# Fitting a helical minibinder to FliT

A surface that mixes oily side chains with charged ones poses a chemical problem: a binder has to cover the nonpolar parts without leaving charges buried and unpaired. Here that surface belongs to the flagellar protein FliT from Cohnella candidum, and the binder is a 63-residue minibinder. Every structure and outcome below is a computed prediction, not a laboratory measurement.

Target sequence: MIRSDVSVHDAFRRMIETSEAILELDLEEEEDAERLGALQARQVALRVHIERAWSSAYRNDPEIHALTEKAYESERQVNDRLKAARQMFSNHLSKIQVGSRMKNAYHHEYSQAEGYFFDRKK

Starting binder: SAALEAALRFVFLFLLVFGADSDDDEDGERAREIARQAIEDARDTASTLEDAERYYRLRRRRR

A model of the two together, with the target as the first chain:
């Protein structure tokens, strides 16, 4: 996915750009939630690329240090956004699960979500 | 999941850049603390995409 001629420096810059793209998403839009998956896969590919191209000489490069610090700050911002989004989707799912349980109790039991919640708590 | 893998790989890159040659120096300790925090954050957020996909799937079925 990442071309072999992309420099380590450019791969770091692309990681930061990818984090910025995640921060611009509106996760209340289904299309943007789908895009989150693609952007996360791009982060994996970029990080694999850096790992493969890594040399100990980069450890002493001041630009690599600055890019890594900026990437870390961007990662923290993304994590904060994803934590808020997780809470939002958890609330949405809870409202659907309550409605489905009440409906299913009167007509037919249909509770995939109940098993899922139990597994996640254990 | 891609989210968890991305987070773990970032921790590895952070340690490549800022990690010490030995485990007992001060810079190594900072990097490991940041790594531990990042792993905890990744665990906290790993289900965000899965929950989103599930929410949209269930919402469509209700229609």
């Amino acid at each position: 996915m990442i071309r072999s001629d992309v420099s380590v420096h450019d791969a770091f810059r692309r990681m930061i750009e990818t984090s910025e793209a995640i921060l611009e998403l509106d996760l209340e839009e289904e299309e943007d939630a789908e895009r989150l998956g693609a952007l996360q896969a791009r982060q994996v590919a970029l990080r694999v690329h850096i790992e493969r191209a890594w040399s100990s000489a980069y450890r002493n490069d001041p630009e690599i240090h600055a890019l890594t610090e900026k990437a870390y700050e961007s990662e923290r911002q993304v994590n904060d956004r994803l934590k808020a989004a997780r809470q939002m989707f958890s609330n949405h799912l809870s409202k659907i699960q309550v409605g489905s349980r009440m409906k299913n109790a009167y007509h037919h039991e249909y509770s995939q979500a109940e098993g899922y919640f139990f597994d996640r708590k254990k | 999941s891609a989210a968890l893998e991305a987070a773990l790989r970032f921790v590895f890159l952070f340690l490549l850049v800022f990690g010490a040659d030995s485990d007992d120096d001060e810079d190594g300790e900072r990097a490991r603390e940041i790594a531990r925090q990042a792993i905890e954050d990744a665990r906290d957020t790993a289900s965000t995409l899965e929950d989103a996909e599930r929410y949209y799937r269930l919402r469509r079925r209700r229609r």

All mutations are in the binder. Each mutant is made from, and compared with, the working design, meaning the best one so far.

## 1. Position 45

Q: What does threonine 45 to lysine do in the binder's second helix?

A: The mutant ranks far worse. Thr45 rests against FliT's Leu82 and Lys83. Lysine loses the Lys83 contact but gains a salt bridge to target Glu75 and a hydrogen bond to Asn79. A compact fit may matter more here than new polar bonds.

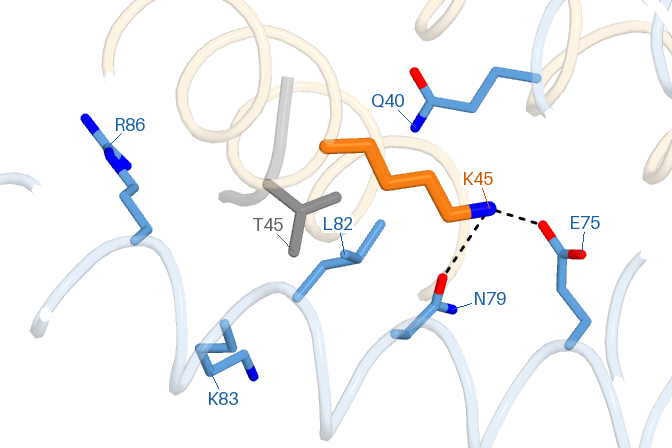
Threonine 45 to lysine near target Glu75, Asn79 and Leu82, with the old side chain gray, the new one orange and target residues blue. Here and below, any dashes link polar atoms that lie close in one sampled model; the text follows the consensus of the predictions, so the two can differ.

## 2. Position 55

Q: How does tyrosine 55 to lysine fare, further along that helix?

A: Computed binding goes down. The tyrosine ring covers FliT's Phe89, His92, Leu93 and Ile96, whereas lysine keeps only Leu93 and the binder shifts. A thin, charged chain probably covers this largely nonpolar patch poorly.

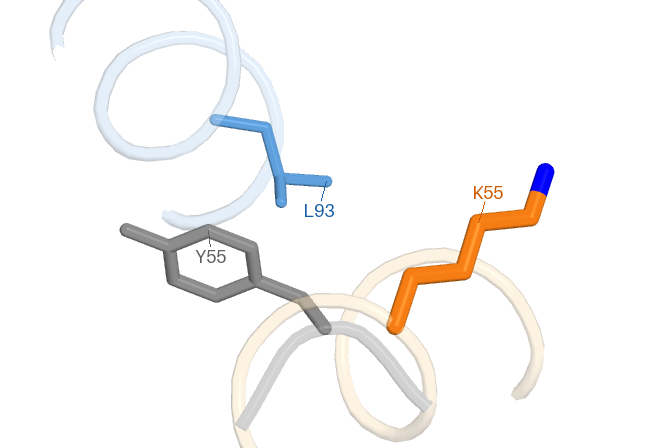
Tyrosine 55 to lysine beside target Leu93, with the old binder overlaid on the new pose.

## 3. Position 58

Q: What about leucine 58 to arginine, near the binder's C-terminus?

A: It ranks worse. Leucine leans on FliT's Ile96, while arginine only grazes that residue and Leu93, neither of which can pair with its charge.

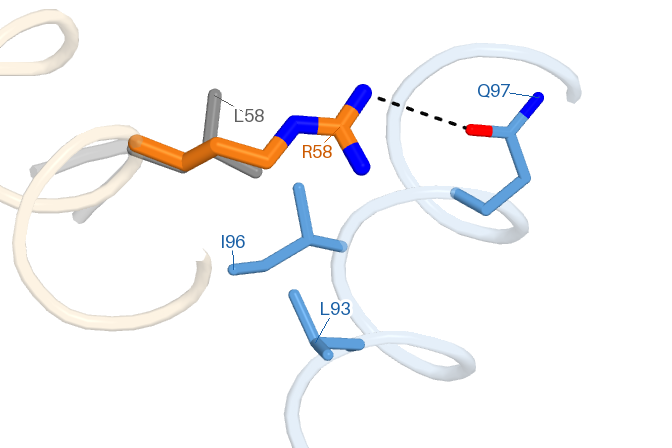
Leucine 58 to arginine near target Leu93, Ile96 and Gln97.

## 4. Position 55

Q: What follows from tyrosine 55 to histidine?

A: Computed binding drops sharply. Of tyrosine's target partners only Leu93 remains, and the binder changes position. Being aromatic is apparently not enough, perhaps because histidine is smaller and more polar.

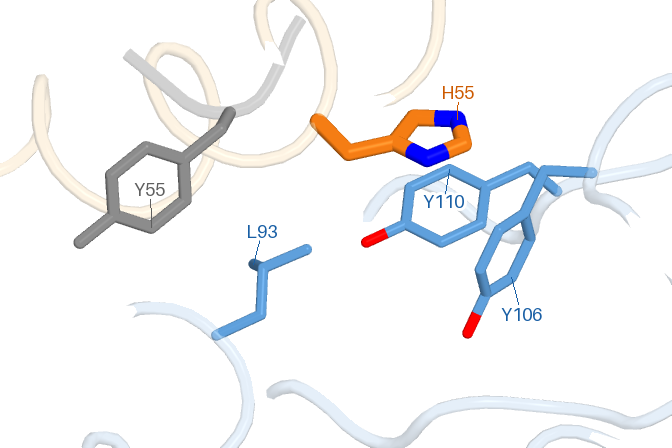
Tyrosine 55 to histidine with target Leu93, Tyr106 and Tyr110, the old binder overlaid on the new pose.

## 5. Position 48

Q: How does threonine 48 to serine, in the second helix, compare?

A: It ranks far worse. Serine keeps the hydrogen bond to the backbone of FliT's Leu82 and the contact with Arg86, but loses Ala85. Threonine's methyl group likely fills a small space there.

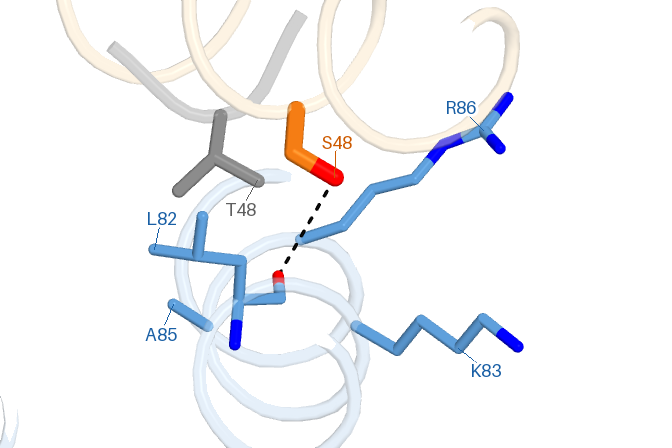
Threonine 48 to serine among target Leu82, Lys83, Ala85 and Arg86.

## 6. Positions 19 and 48

Q: What happens with glycine 19 to leucine, in the loop, plus threonine 48 to serine?

A: The pair ranks far worse, and no reliable bound arrangement emerges. Gly19 only skims FliT's Arg59 in the working design. Since Ser48 is costly alone, leucine's share is unknown.

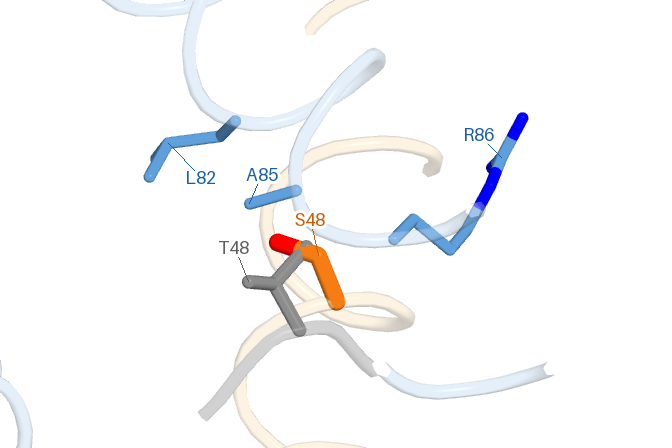
Threonine 48 to serine with target Leu82, Ala85 and Arg86.

## 7. Position 18

Q: What does phenylalanine 18 to leucine do at the end of the first helix?

A: Computed binding falls. The ring spans FliT's His65, Thr68 and Glu69, but leucine just brushes His65, suggesting that reach matters as well as oiliness.

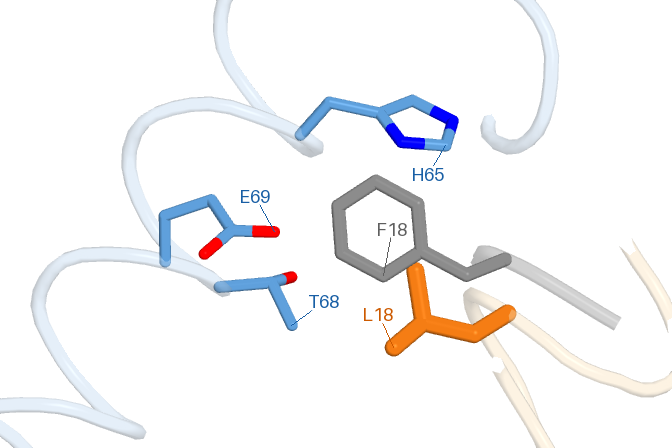
Phenylalanine 18 to leucine near target His65, Thr68 and Glu69.

## 8. Positions 12 and 50

Q: How about phenylalanine 12 to leucine with glutamate 50 to isoleucine, one in each helix?

A: The ranking is about the same, and the working design stays. Leucine touches FliT's Glu51 as phenylalanine does, and neither residue at binder position 50 has a lasting target partner.

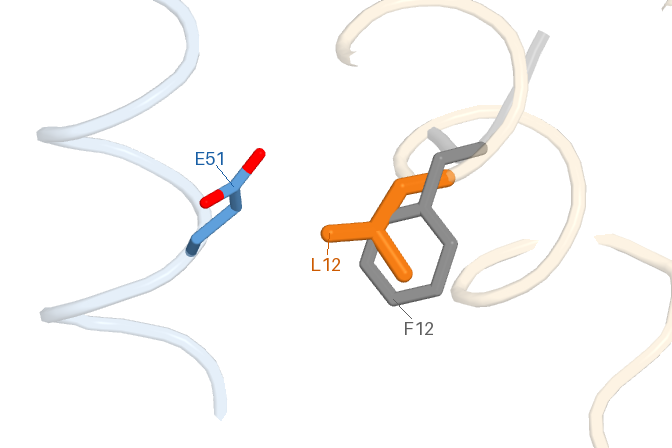
Phenylalanine 12 to leucine beside target Glu51.

## 9. Positions 18 and 47

Q: What comes of phenylalanine 18 to asparagine with serine 47 to glutamine?

A: This mutant ranks far worse. Glutamine makes fuller contact with FliT's Arg86, but asparagine scarcely reaches His65 and Thr68 and loses Glu69. Losing the ring is a plausible cause, though the mutations are not separated.

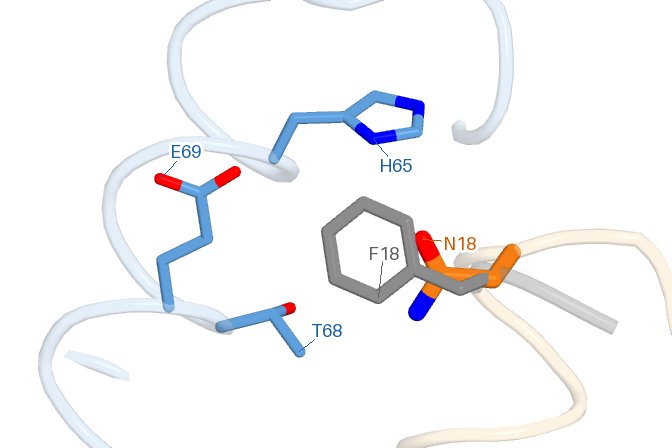
Phenylalanine 18 to asparagine near target His65, Thr68 and Glu69.

## 10. Positions 9 and 14

Q: What do arginine 9 to leucine and phenylalanine 14 to isoleucine do in the first helix?

A: Computed binding goes up, and both mutations enter the working design. Leu9 gives up a salt bridge to FliT's Glu51, keeps Arg47 and Val48, and adds Val44. Ile14 meets target Thr68 and Tyr72 more lightly than phenylalanine does. Leucine plausibly suits the valines, but neither mutation can be credited alone.

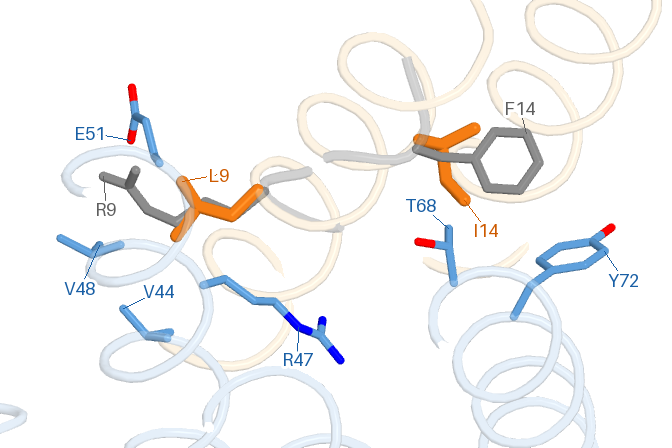
Arginine 9 to leucine and phenylalanine 14 to isoleucine, with target Val44, Arg47, Val48, Glu51, Thr68 and Tyr72.

## 11. Positions 41 and 45

Q: How do aspartate 41 to asparagine and threonine 45 to asparagine fare?

A: Together they rank far worse. Neutral Asn41 loses the salt bridge to FliT's Lys83 and the hydrogen bond to Asn79. Asn45 bonds to target Asn79 instead but loses Lys83. Disengaging that lysine may account for the drop.

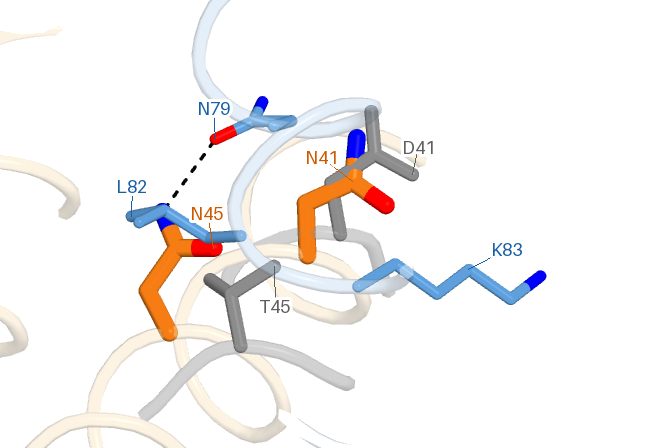
Aspartate 41 to asparagine and threonine 45 to asparagine, facing target Asn79, Leu82 and Lys83.

## 12. Position 55

Q: What does tyrosine 55 to histidine do alongside Leu9 and Ile14?

A: It ranks far worse. Tyrosine sits on FliT's patch from Phe89 to Ile96, but with histidine the binder cannot be placed with any certainty.

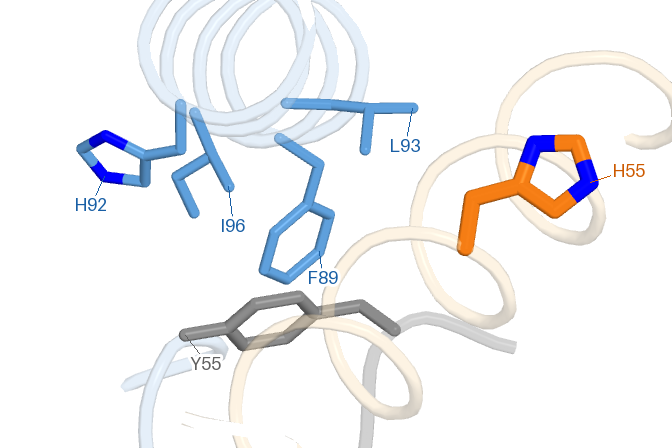
Tyrosine 55 to histidine with target Phe89, His92, Leu93 and Ile96.

## 13. Position 34

Q: What about isoleucine 34 to methionine, in the second helix?

A: The mutant ranks better and becomes the working design. Both side chains touch FliT's Tyr72, though flexible, sulfur-bearing methionine may fit the ring more closely. Elsewhere, binder Asp44 gains a salt bridge to target Lys83 and binder Thr45 a hydrogen bond to target Asn79, while binder Leu16 loses a backbone hydrogen bond to target Arg59.

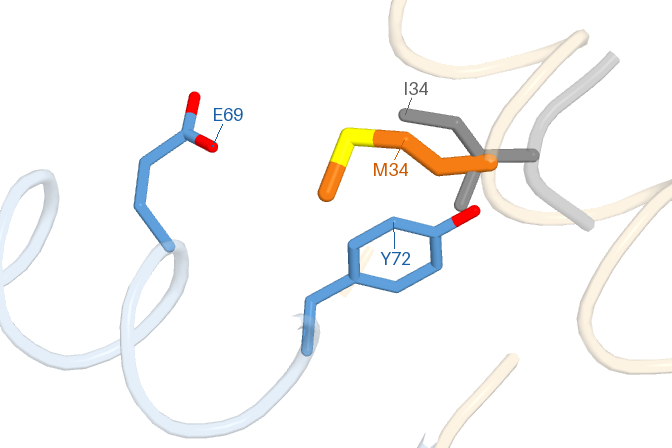
Isoleucine 34 to methionine near target Glu69 and Tyr72.

## 14. Position 52

Q: How does alanine 52 to isoleucine, in the same helix, compare?

A: Computed binding goes down. Either residue touches FliT's Phe89, but binder Thr45 now loses its close fit with target Asn79 and Lys83. The added bulk may nudge the helix.

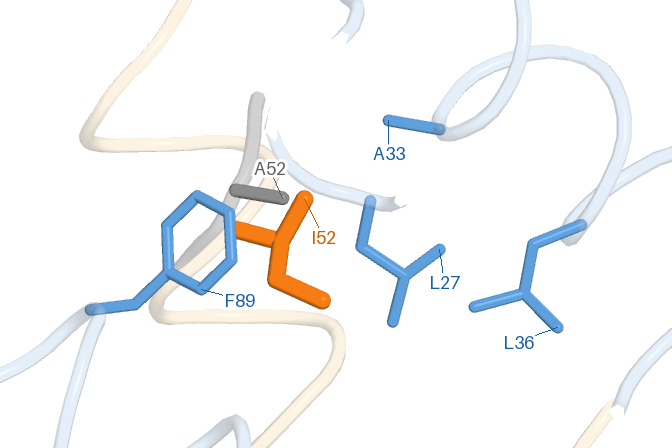
Alanine 52 to isoleucine among target Leu27, Ala33, Leu36 and Phe89.

## 15. Position 55

Q: With Met34 present, what does tyrosine 55 to histidine do?

A: It ranks far worse. Histidine holds FliT's Phe89 and His92 but misses Leu93 and Ile96, so it again covers only part of the patch.

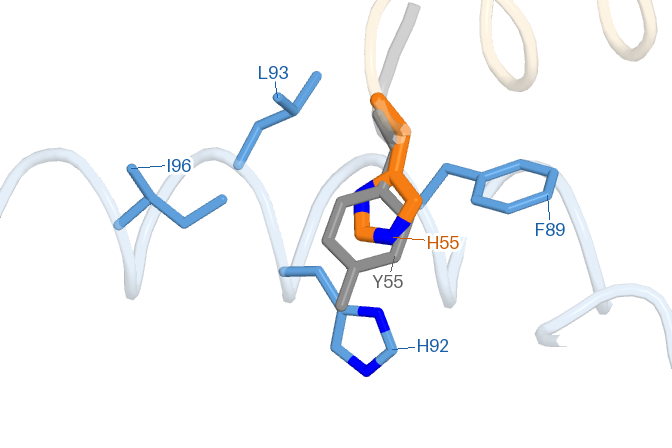
Tyrosine 55 to histidine facing target Phe89, His92, Leu93 and Ile96.

## 16. Positions 28 and 58

Q: What follows from glycine 28 to serine, in the second helix, with leucine 58 to arginine?

A: Computed binding falls steeply. Position 28 has no lasting target partner either way, and arginine touches FliT's Ile96 more than leucine now does. Binder Thr45 loosens from target Asn79 and Lys83, but the mutated residues' own contacts do not explain the drop.

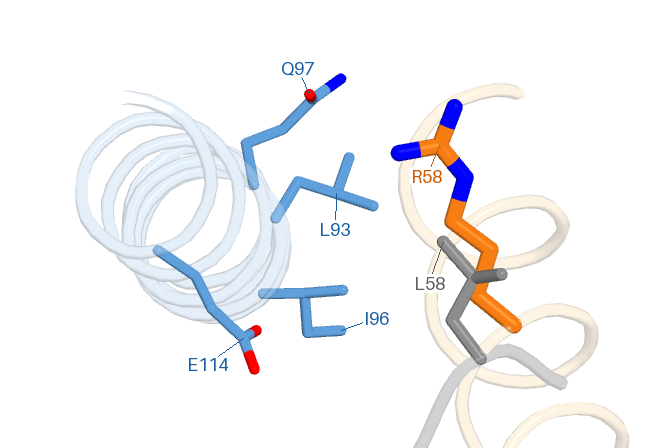
Leucine 58 to arginine with target Leu93, Ile96, Gln97 and Glu114.

## 17. Positions 48 and 58

Q: How does threonine 48 to serine combine with leucine 58 to arginine?

A: The combination ranks far worse. Serine keeps FliT's Arg86 but loses Ala85 and Leu82, including the backbone hydrogen bond, and arginine finds no regular partner. Each mutation also ranks worse alone on the starting binder.

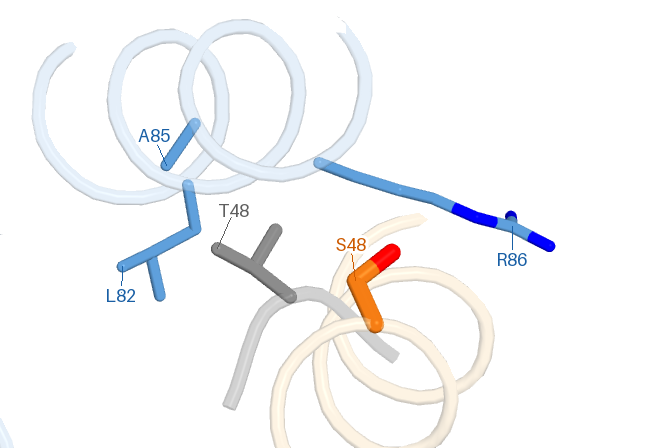
Threonine 48 to serine beside target Leu82, Ala85 and Arg86.

## 18. Positions 12 and 45

Q: What do phenylalanine 12 to arginine and threonine 45 to lysine do?

A: Computed binding goes down a long way. Arg12 forms a salt bridge with FliT's Glu51 and Lys45 with Glu75, yet threonine's contacts with target Asn79 and Lys83 disappear. Lys45 is costly by itself in mutant 1, so arginine's effect is unclear.

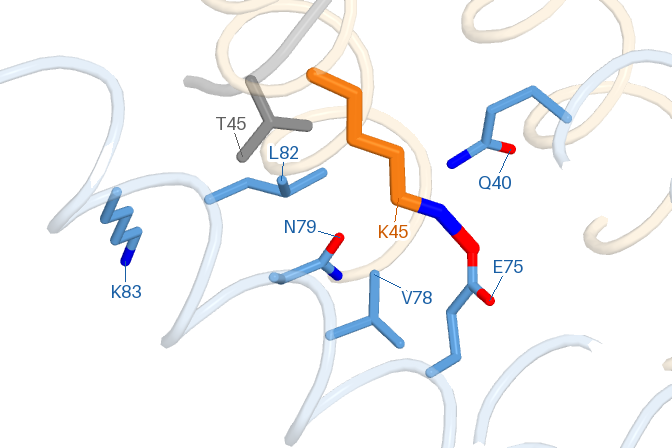
Threonine 45 to lysine with target Glu75, Asn79, Leu82 and Lys83.

## 19. Positions 16 and 17

Q: How about leucine 16 to isoleucine with valine 17 to glutamine, in the first helix?

A: The mutant ranks far worse. Ile16 retains FliT's Trp54. Valine nestles among target Trp54, Ile64, His65 and Thr68, whereas glutamine keeps only Thr68. A polar amide probably suits this pocket badly, though it is not tested alone.

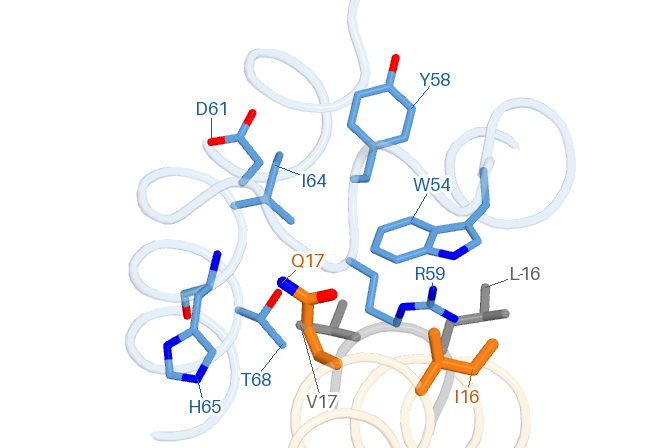
Leucine 16 to isoleucine and valine 17 to glutamine, with target Trp54, Ile64, His65 and Thr68.

## What FliT wants from a binder

The best design is mutant 13, which carries Leu9, Ile14 and Met34. It ranks far better than the start, and its interface is predicted with confidence.

Final binder: SAALEAALLFVFLILLVFGADSDDDEDGERAREMARQAIEDARDTASTLEDAERYYRLRRRRR

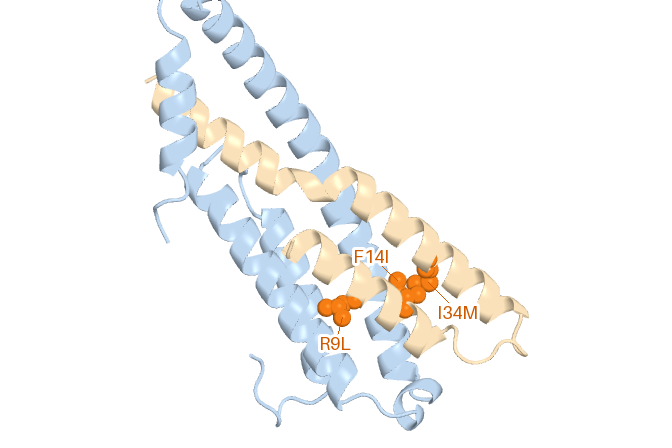
The final complex, with the target pale blue, the binder pale orange and side chains that differ from the start as orange spheres.

On the binder's first helix, the predictions favor a nonpolar face: Leu9 by FliT's Val44 and Val48, taken together with Ile14; Val17 in the pocket by target Trp54; and a broad ring at 18 over target His65, Thr68 and Glu69.

On the second helix, they favor methionine at 34 against FliT's Tyr72, and acidic residues at 41 and 44 near target Arg76 and Lys83. They also favor compact threonines at 45 and 48 by target Leu82, a small alanine at 52, and tyrosine at 55 across target Phe89, His92, Leu93 and Ile96.

They weigh against shrinking the side chains at binder positions 18, 48 and 55, adding bulk at 52, and placing long positive side chains at 45, 55 or 58. A new salt bridge that costs an existing close fit brings no predicted gain in these mutants.